# Substitutions in a minibinder against a GxxExxY protein

The target was a GxxExxY protein from the Parcubacteria group. Its site combined helical and loop residues near the N-terminus with a strand and tail near the C-terminus.

Target sequence, possibly one domain of the protein: MEGEAVNEFIYPELSYQIIGILYSVYNELGPEYREIFYERAVEKSFRMSKLFYKRQLPYTVTFRGQIVGKHYFDFLVDNKIILELKVGDHFSRRNIHQANEYLKASKLKLALLANFTSKGVKIKRIVNII

Starting sequence of the 79-residue helical minibinder: QMSKKDLKKLLKKLKKFIKKIKKSKMKKKDKLKEIKKFEKFLQKLYKKYGKDDKILFEIFEQFISALEQLYDEVLEEPQ

Predicted structure:
Amino acid sequence: MEGEAVNEFIYPELSYQIIGILYSVYNELGPEYREIFYERAVEKSFRMSKLFYKRQLPYTVTFRGQIVGKHYFDFLVDNKIILELKVGDHFSRRNIHQANEYLKASKLKLALLANFTSKGVKIKRIVNII
Amino acid sequence: QMSKKDLKKLLKKLKKFIKKIKKSKMKKKDKLKEIKKFEKFLQKLYKKYGKDDKILFEIFEQFISALEQLYDEVLEEPQ
Repeated sequence: MEGEAVNEFIYPELSYQIIGILYSVYNELGPEYREIFYERAVEKSFRMSKLFYKRQLPYTVTFRGQIVGKHYFDFLVDNKIILELKVGDHFSRRNIHQANEYLKASKLKLALLANFTSKGVKIKRIVNII
Repeated sequence: QMSKKDLKKLLKKLKKFIKKIKKSKMKKKDKLKEIKKFEKFLQKLYKKYGKDDKILFEIFEQFISALEQLYDEVLEEPQ
């Protein structure tokens, strides 16, 4: 309930700060690293910026009340924004669907999907504003 | 320049529009056309007022994302 009363827009300052960190990481490391290297660099940047975060946020998939799988989002930043990092040129529909479903179930309002591509960082914003 | 008050009004208009489309008995193609029309309106508004404002850019990107998500939802409707 906390974020509902304070921010009428989906955390644009925090979102901008996170995206700036993503660009800064990519500008320094460049392309062609494995996904985990970008994850570690982003985590170090969060600590240096004194941003609160949680790693490996689980999302459980159920069927008829039973767990059939789990997905892990890379970060939950400031208990507000989900961040998922990938290496590649395209956002998968599966990842977009997973983020949408997680936002609805958790009542969180924003997920950022970030692709570290050969030519730069691409950002997809997934919002839950209704 | 866009004021905070103007942005609040725009968000309210966006939320009303999304609810209207979700409840509408309109044909799928007409819904998609209306969504693109609202998206173009937002893009023109940002282009006119939002240049060089990084926070305003982020706000408008979130509004556009909401419309893109609505567009994809309408595409999946059985009609």

Nothing was assayed, and all structures and effects on binding were predicted by a model.

At the outset, binder helix 1 lay against target Glu8, Phe9, Ile129 and Ile130. Helix 3 ran from the target helix bearing Pro12, Ser15 and Tyr16 to the strand spanning Arg125 to Val127. Each mutant was built on the best design so far, called the parent sequence.

## 1. K8R, E39K, F63Y and S65A

In silico, this mutant's affinity improved over the starting sequence. Binder Arg8 kept the lysine's salt bridge to target Glu8, while position 39 stayed off the interface. Binder Tyr63 only grazed target Phe9, where the phenylalanine had packed, and binder Leu11 lost touch with that ring. Binder Ala65 gave up a hydrogen bond to the backbone of target Arg125 but rested against both Arg125 and Val127. A methyl group may suit that partly nonpolar strand, although no substitution could be credited alone. All four were carried forward.

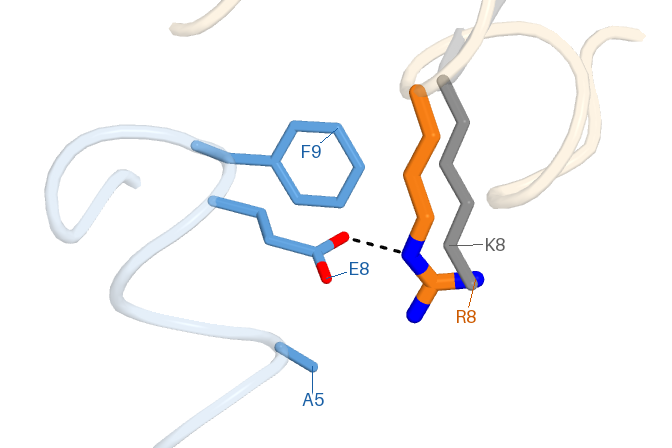
K8R is shown near target Ala5, Glu8 and Phe9, with the old side chain gray, the new one orange and target residues blue. In every panel, a dashed line is a polar contact in that particular model; a bond that most other predictions lack is treated as absent in the text.

## 2. L11E, K15R, E58K and Y63T

The predicted effect on binding was strongly unfavorable. The mutant could not be placed reliably, leaving only the old contacts to interpret. Binder Glu58 had hydrogen-bonded to target Ser15 and paired with target Arg125, which would probably repel a lysine. L11E also risked putting an acid beside target Glu8.

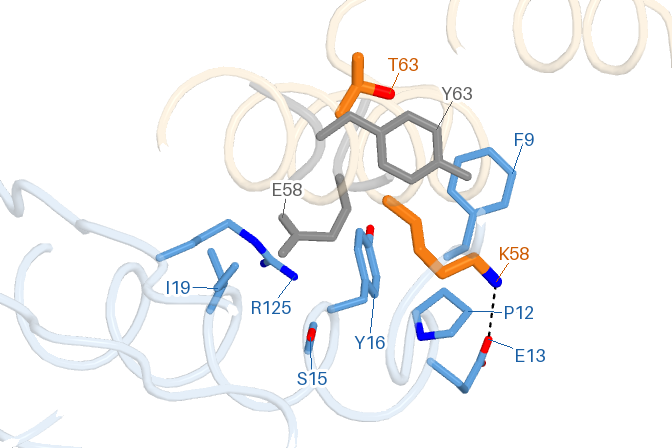
E58K and Y63T are shown with target Phe9, Pro12, Ser15, Tyr16 and Arg125.

## 3. I55R and E58L

This pair was modelled as sharply affinity-lowering. Binder Arg55 gained a salt bridge to target Glu13 but lost the isoleucine's contact with target Tyr16. Binder Leu58 lay against target Pro12 and Tyr16, without the glutamate's bonds to Ser15 and Arg125. The new contacts apparently could not compensate.

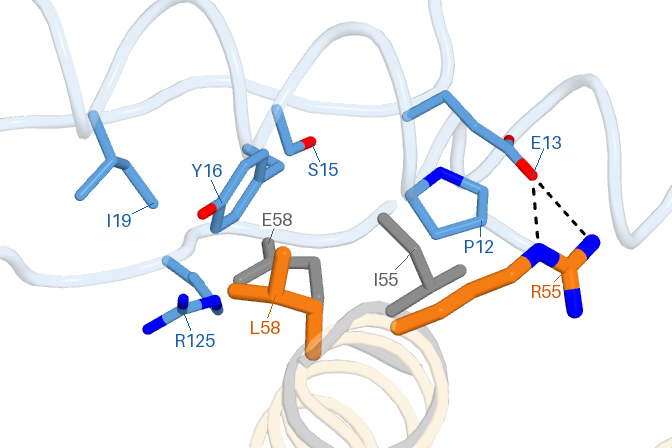
E58L and I55R are shown with target Pro12, Glu13, Ser15, Tyr16 and Arg125.

## 4. L14R and A66Q

Against the parent sequence, this mutant was expected to lose heavily on binding. Binder residue 14 left target Ile129 to pair with target Glu8, while binder Arg8 lost that salt bridge and binder Lys15 lost contact with Ile129. Binder Gln66 put a larger, polar side chain against target Val127 and Ile129, plausibly a poor match for those hydrophobic residues.

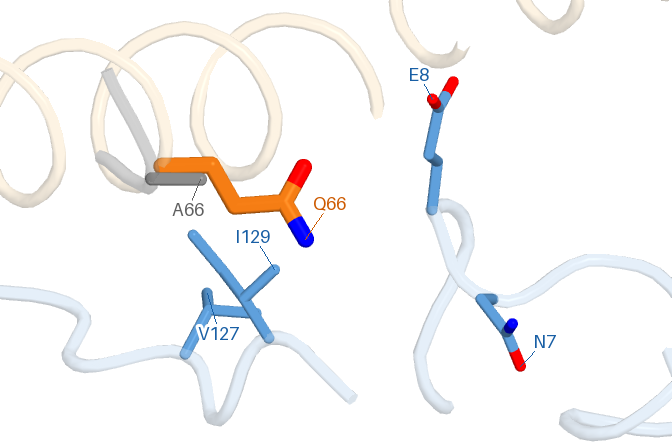
A66Q is shown with target Asn7, Glu8, Val127 and Ile129.

## 5. R8I and K54N

The computed affinity was on par with that of the parent sequence, which was retained. Binder residue 8 traded its salt bridge with target Glu8 for nonpolar contact with target Phe9. Binder Asn54 stayed against target Tyr16 and added a hydrogen bond to it. Either both changes mattered little or they offset each other.

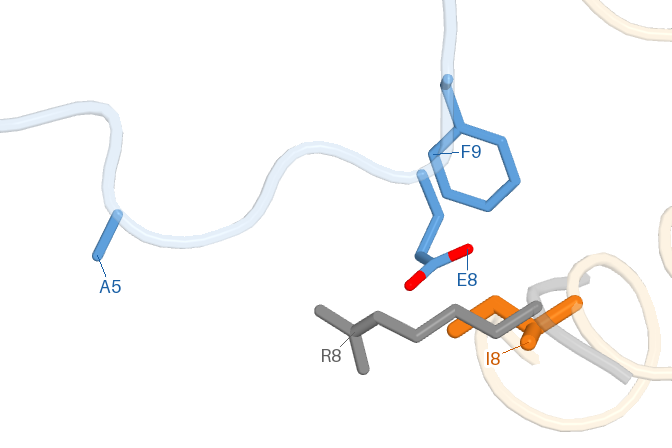
R8I is shown with target Ala5, Glu8 and Phe9.

## 6. L11F and L14M

The modelled effect on binding was unfavorable. Binder Phe11 extended the leucine's contact with target Glu8 to Asn7 and Ile129. However, binder Met14 only brushed Ile129, and binder Lys15 lost it. The bulky ring may have displaced its neighbours from the target's tail.

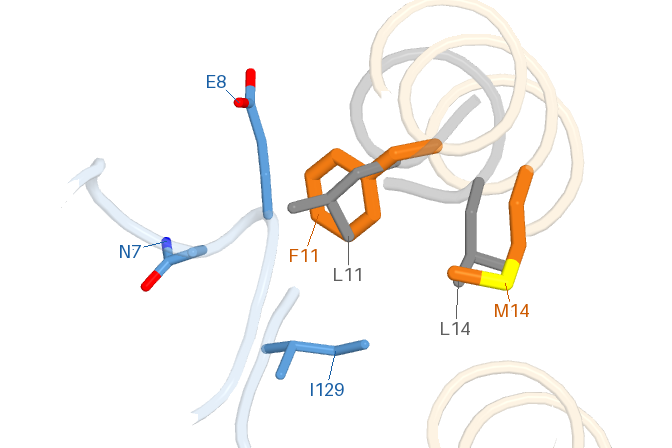
L11F and L14M are shown with target Asn7, Glu8 and Ile129.

## 7. E58K and A66V

These substitutions were predicted to lower affinity greatly, and no dependable binding mode emerged. Charge reversal beside target Arg125 was again a suspect, though a branched valine might also have crowded target Ile129, where binder Ala66 had fitted.

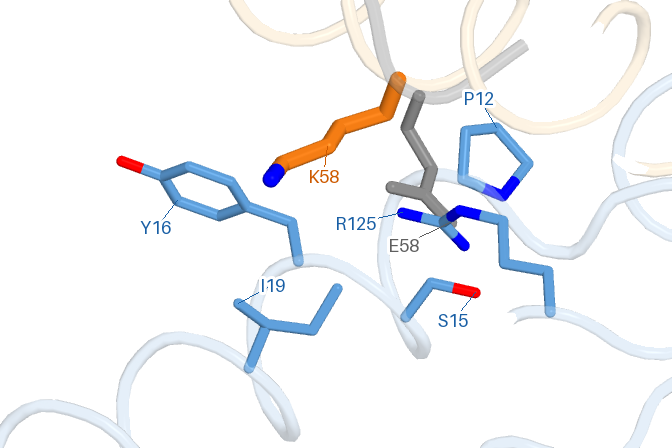
E58K is shown with target Pro12, Ser15, Tyr16, Ile19 and Arg125.

## 8. R8K, E58D, E61Q and Q69H

This mutant lost to the parent sequence by a wide margin in predicted binding. Its placement was uncertain. Binder Glu58 and Glu61 had both paired with target Arg125, so shortening one and neutralizing the other may have undermined that arrangement. Histidine might also have failed to reproduce the hydrogen bond from binder Gln69 to the backbone of target Val127.

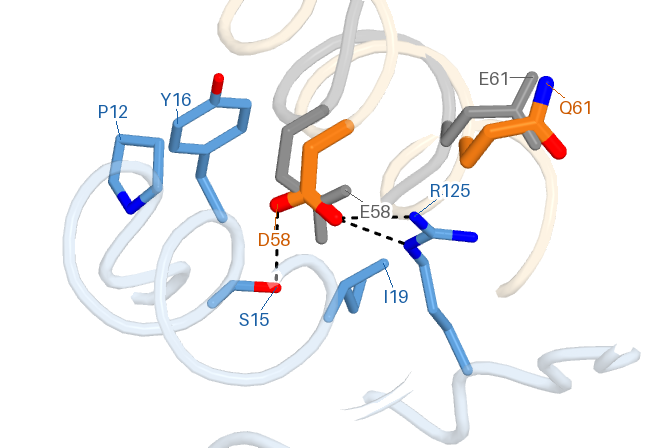
E58D and E61Q are shown with target Pro12, Ser15, Tyr16, Ile19 and Arg125.

## 9. L7V and E58Y

In silico, affinity fell far below that of the parent sequence. Binder Val7 preserved the contact with target Phe9. Binder Tyr58 settled against target Pro12, Tyr16 and Ile19, abandoning Ser15 and Arg125, while binder Ile55 lost Tyr16. The missing polar bonds seemed the likelier cause.

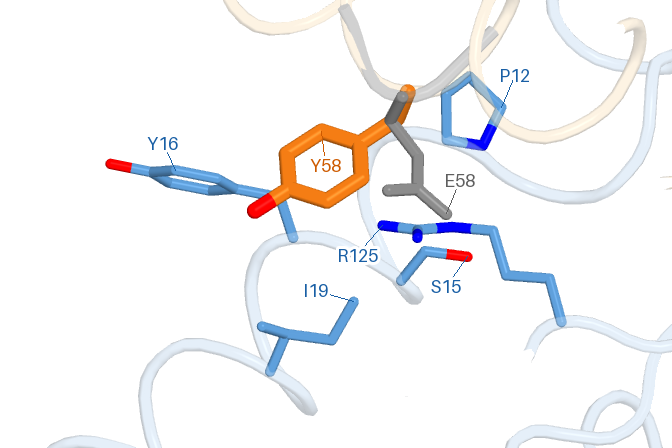
E58Y is shown with target Pro12, Ser15, Tyr16, Ile19 and Arg125.

## 10. L7A and D72M

The computed effect on binding was favorable. Binder Ala7 still reached target Phe9, and position 72 had no persistent target contact before or after. Binder Arg8 picked up target Glu4, and binder Leu11 replaced Leu14 against target Ile129. These shifts did not clearly explain the gain. Both substitutions entered the parent sequence.

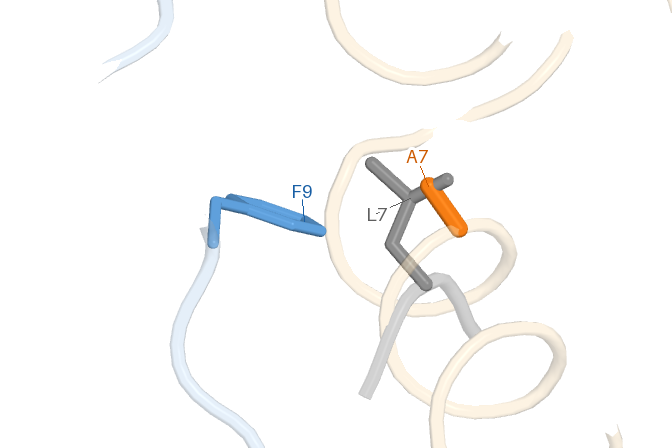
L7A is shown with target Phe9.

## 11. Q1N and K54P

This pair was modelled as affinity-preserving and was not adopted. Binder residue 1 remained off the interface, and binder Pro54 leaned on target Tyr16 as the lysine had. That contact apparently did not require a positive charge.

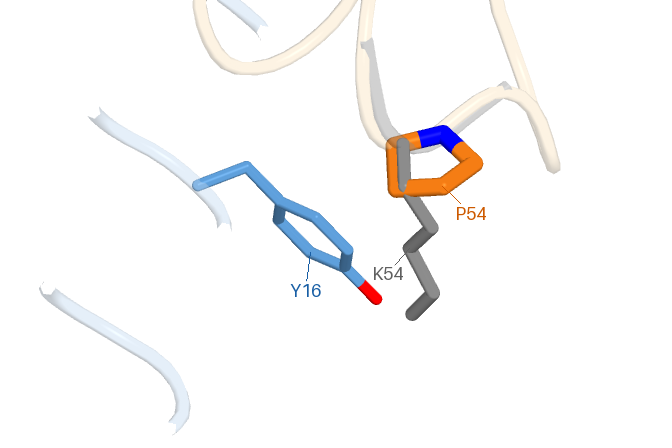
K54P is shown with target Tyr16.

## 12. K4L, K54P, E61M and Q69N

Against the parent sequence, this mutant was expected to lose badly on binding. Binder Leu4 gave up the lysine's contact with target Phe9 and salt bridge to Glu13. Binder Met61 touched target Arg125 but could not pair with its charge. Binder Asn69 hydrogen-bonded to target Asn100 instead of the Val127 backbone. These losses probably outweighed a new salt bridge between binder Glu73 and target Lys104.

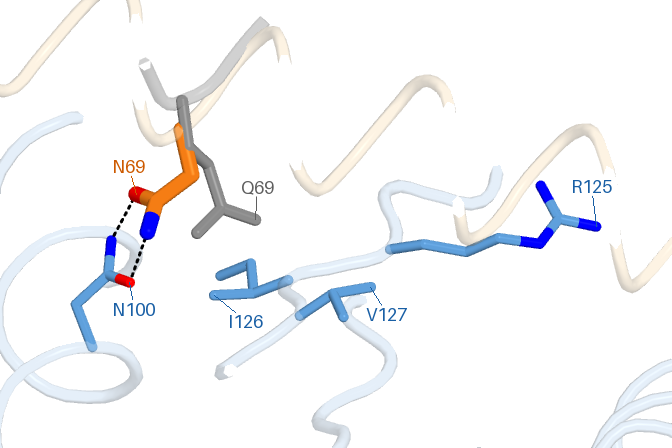
Q69N is shown with target Asn100, Arg125, Ile126 and Val127.

## 13. L11A and K54I

Computed affinity declined steeply relative to the parent sequence. Binder Leu11 had spanned target Asn7, Glu8 and Ile129, whereas alanine made no lasting contact. Binder Ile54 still met target Tyr16. Since position 54 had tolerated other residues, truncating the leucine was the more plausible cause.

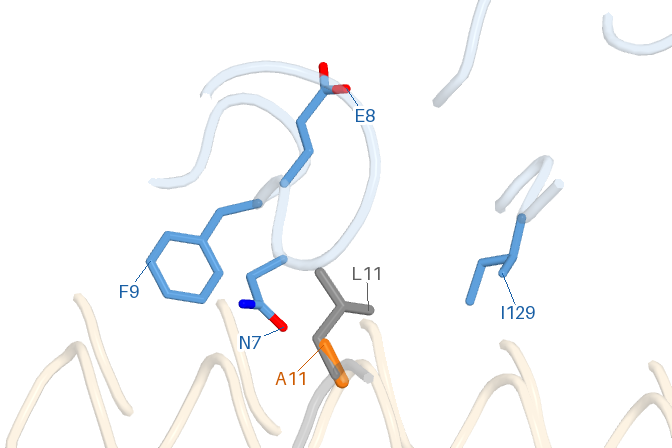
L11A is shown with target Asn7, Glu8, Phe9 and Ile129.

## 14. K23A, K54P, Y63F and Q69N

The predicted effect on binding was unfavorable. Binder position 23 stayed off the interface, and binder Phe63 restored packing against target Phe9. Binder Asn69 kept the hydrogen bond to the target Val127 backbone this time, but again lost target Ile126, suggesting that glutamine's extra length was useful.

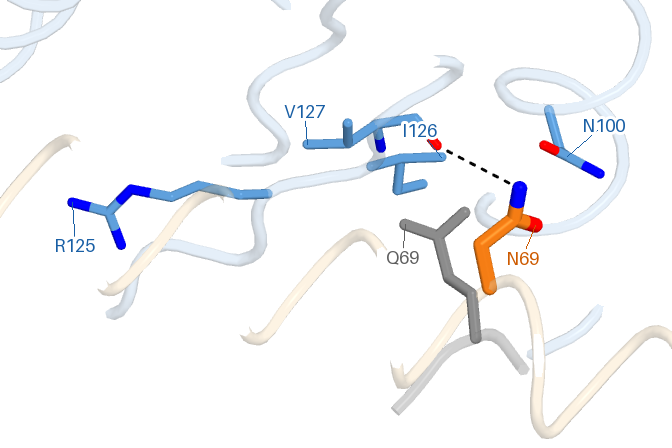
Q69N is shown beside target Asn100, Arg125, Ile126 and Val127.

## 15. L11N, K12T, E58T and I59R

This combination was computed to be severely affinity-lowering, and it gave no trustworthy complex. It removed binder Leu11 and Glu58 together and put a charge where binder Ile59 had nestled against target Phe9 and Pro12. Any of these could have contributed.

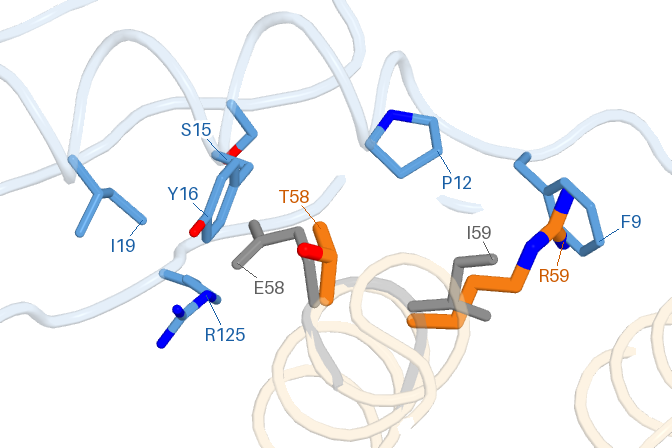
E58T and I59R are laid onto the parent's pose, with target Phe9, Pro12, Ser15, Tyr16 and Arg125.

## 16. R8I and K15I

Against the parent sequence, this mutant lost on predicted binding. Binder Ile8 kept none of the arginine's contacts with target Glu4, Glu8 and Phe9. Binder Ile15 touched target Ile130, giving up Ile129 and a hydrogen bond to Asn7. The earlier tolerance of R8I hinted at K15I as the cause, but the backgrounds differed.

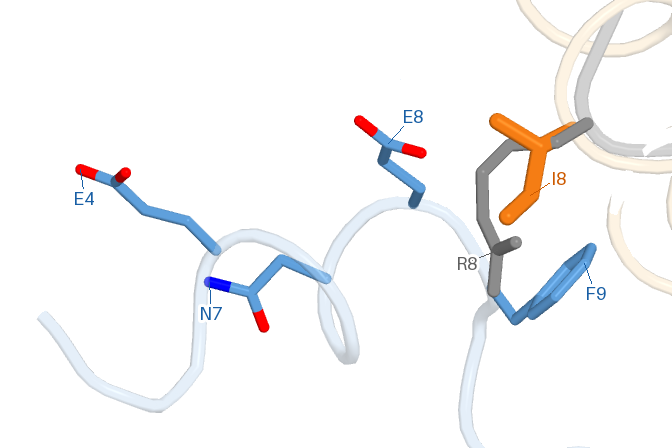
R8I is shown with target Glu4, Asn7, Glu8 and Phe9.

## What this target wants from a binder

The best design was mutant 10, carrying L7A, K8R, E39K, F63Y, S65A and D72M. It was predicted to bind better than the start, with a confidently modelled interface.

Final sequence: QMSKKDARKLLKKLKKFIKKIKKSKMKKKDKLKEIKKFKKFLQKLYKKYGKDDKILFEIFEQYIAALEQLYMEVLEEPQ

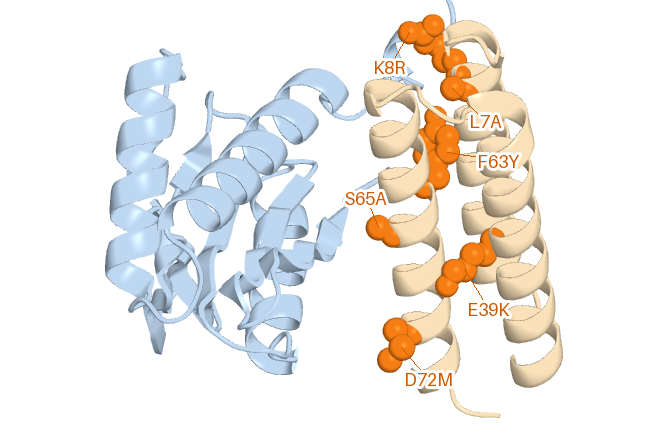
The final complex is shown with the target pale blue, the binder pale orange and side chains that differ from the start as orange spheres.

Because substitutions always came in groups, preferences at single positions remained inferences. On binder helix 3, the predictions favored glutamates at 58 and 61 facing target Arg125, with Glu58 also bonding to target Ser15. Every mutant that replaced Glu58 fared far worse, even with aspartate. They also favored keeping binder Ile55 and Ile59 around target Pro12, small alanines at 65 and 66, and Gln69 reaching target Ile126 and the Val127 backbone.

On binder helix 1, the predictions favored a medium-sized hydrophobic residue at 11, where leucine fared better than mutants with alanine or phenylalanine. They supported keeping binder Leu14, along with Lys4 and Lys15 for their polar bonds to target Glu13 and Asn7. Alanine sufficed at binder position 7, and position 54 accepted varied side chains. The changes to avoid were removing the acids beside target Arg125 and placing large polar or charged groups at binder positions 14, 59 and 66, near the target's hydrophobic residues.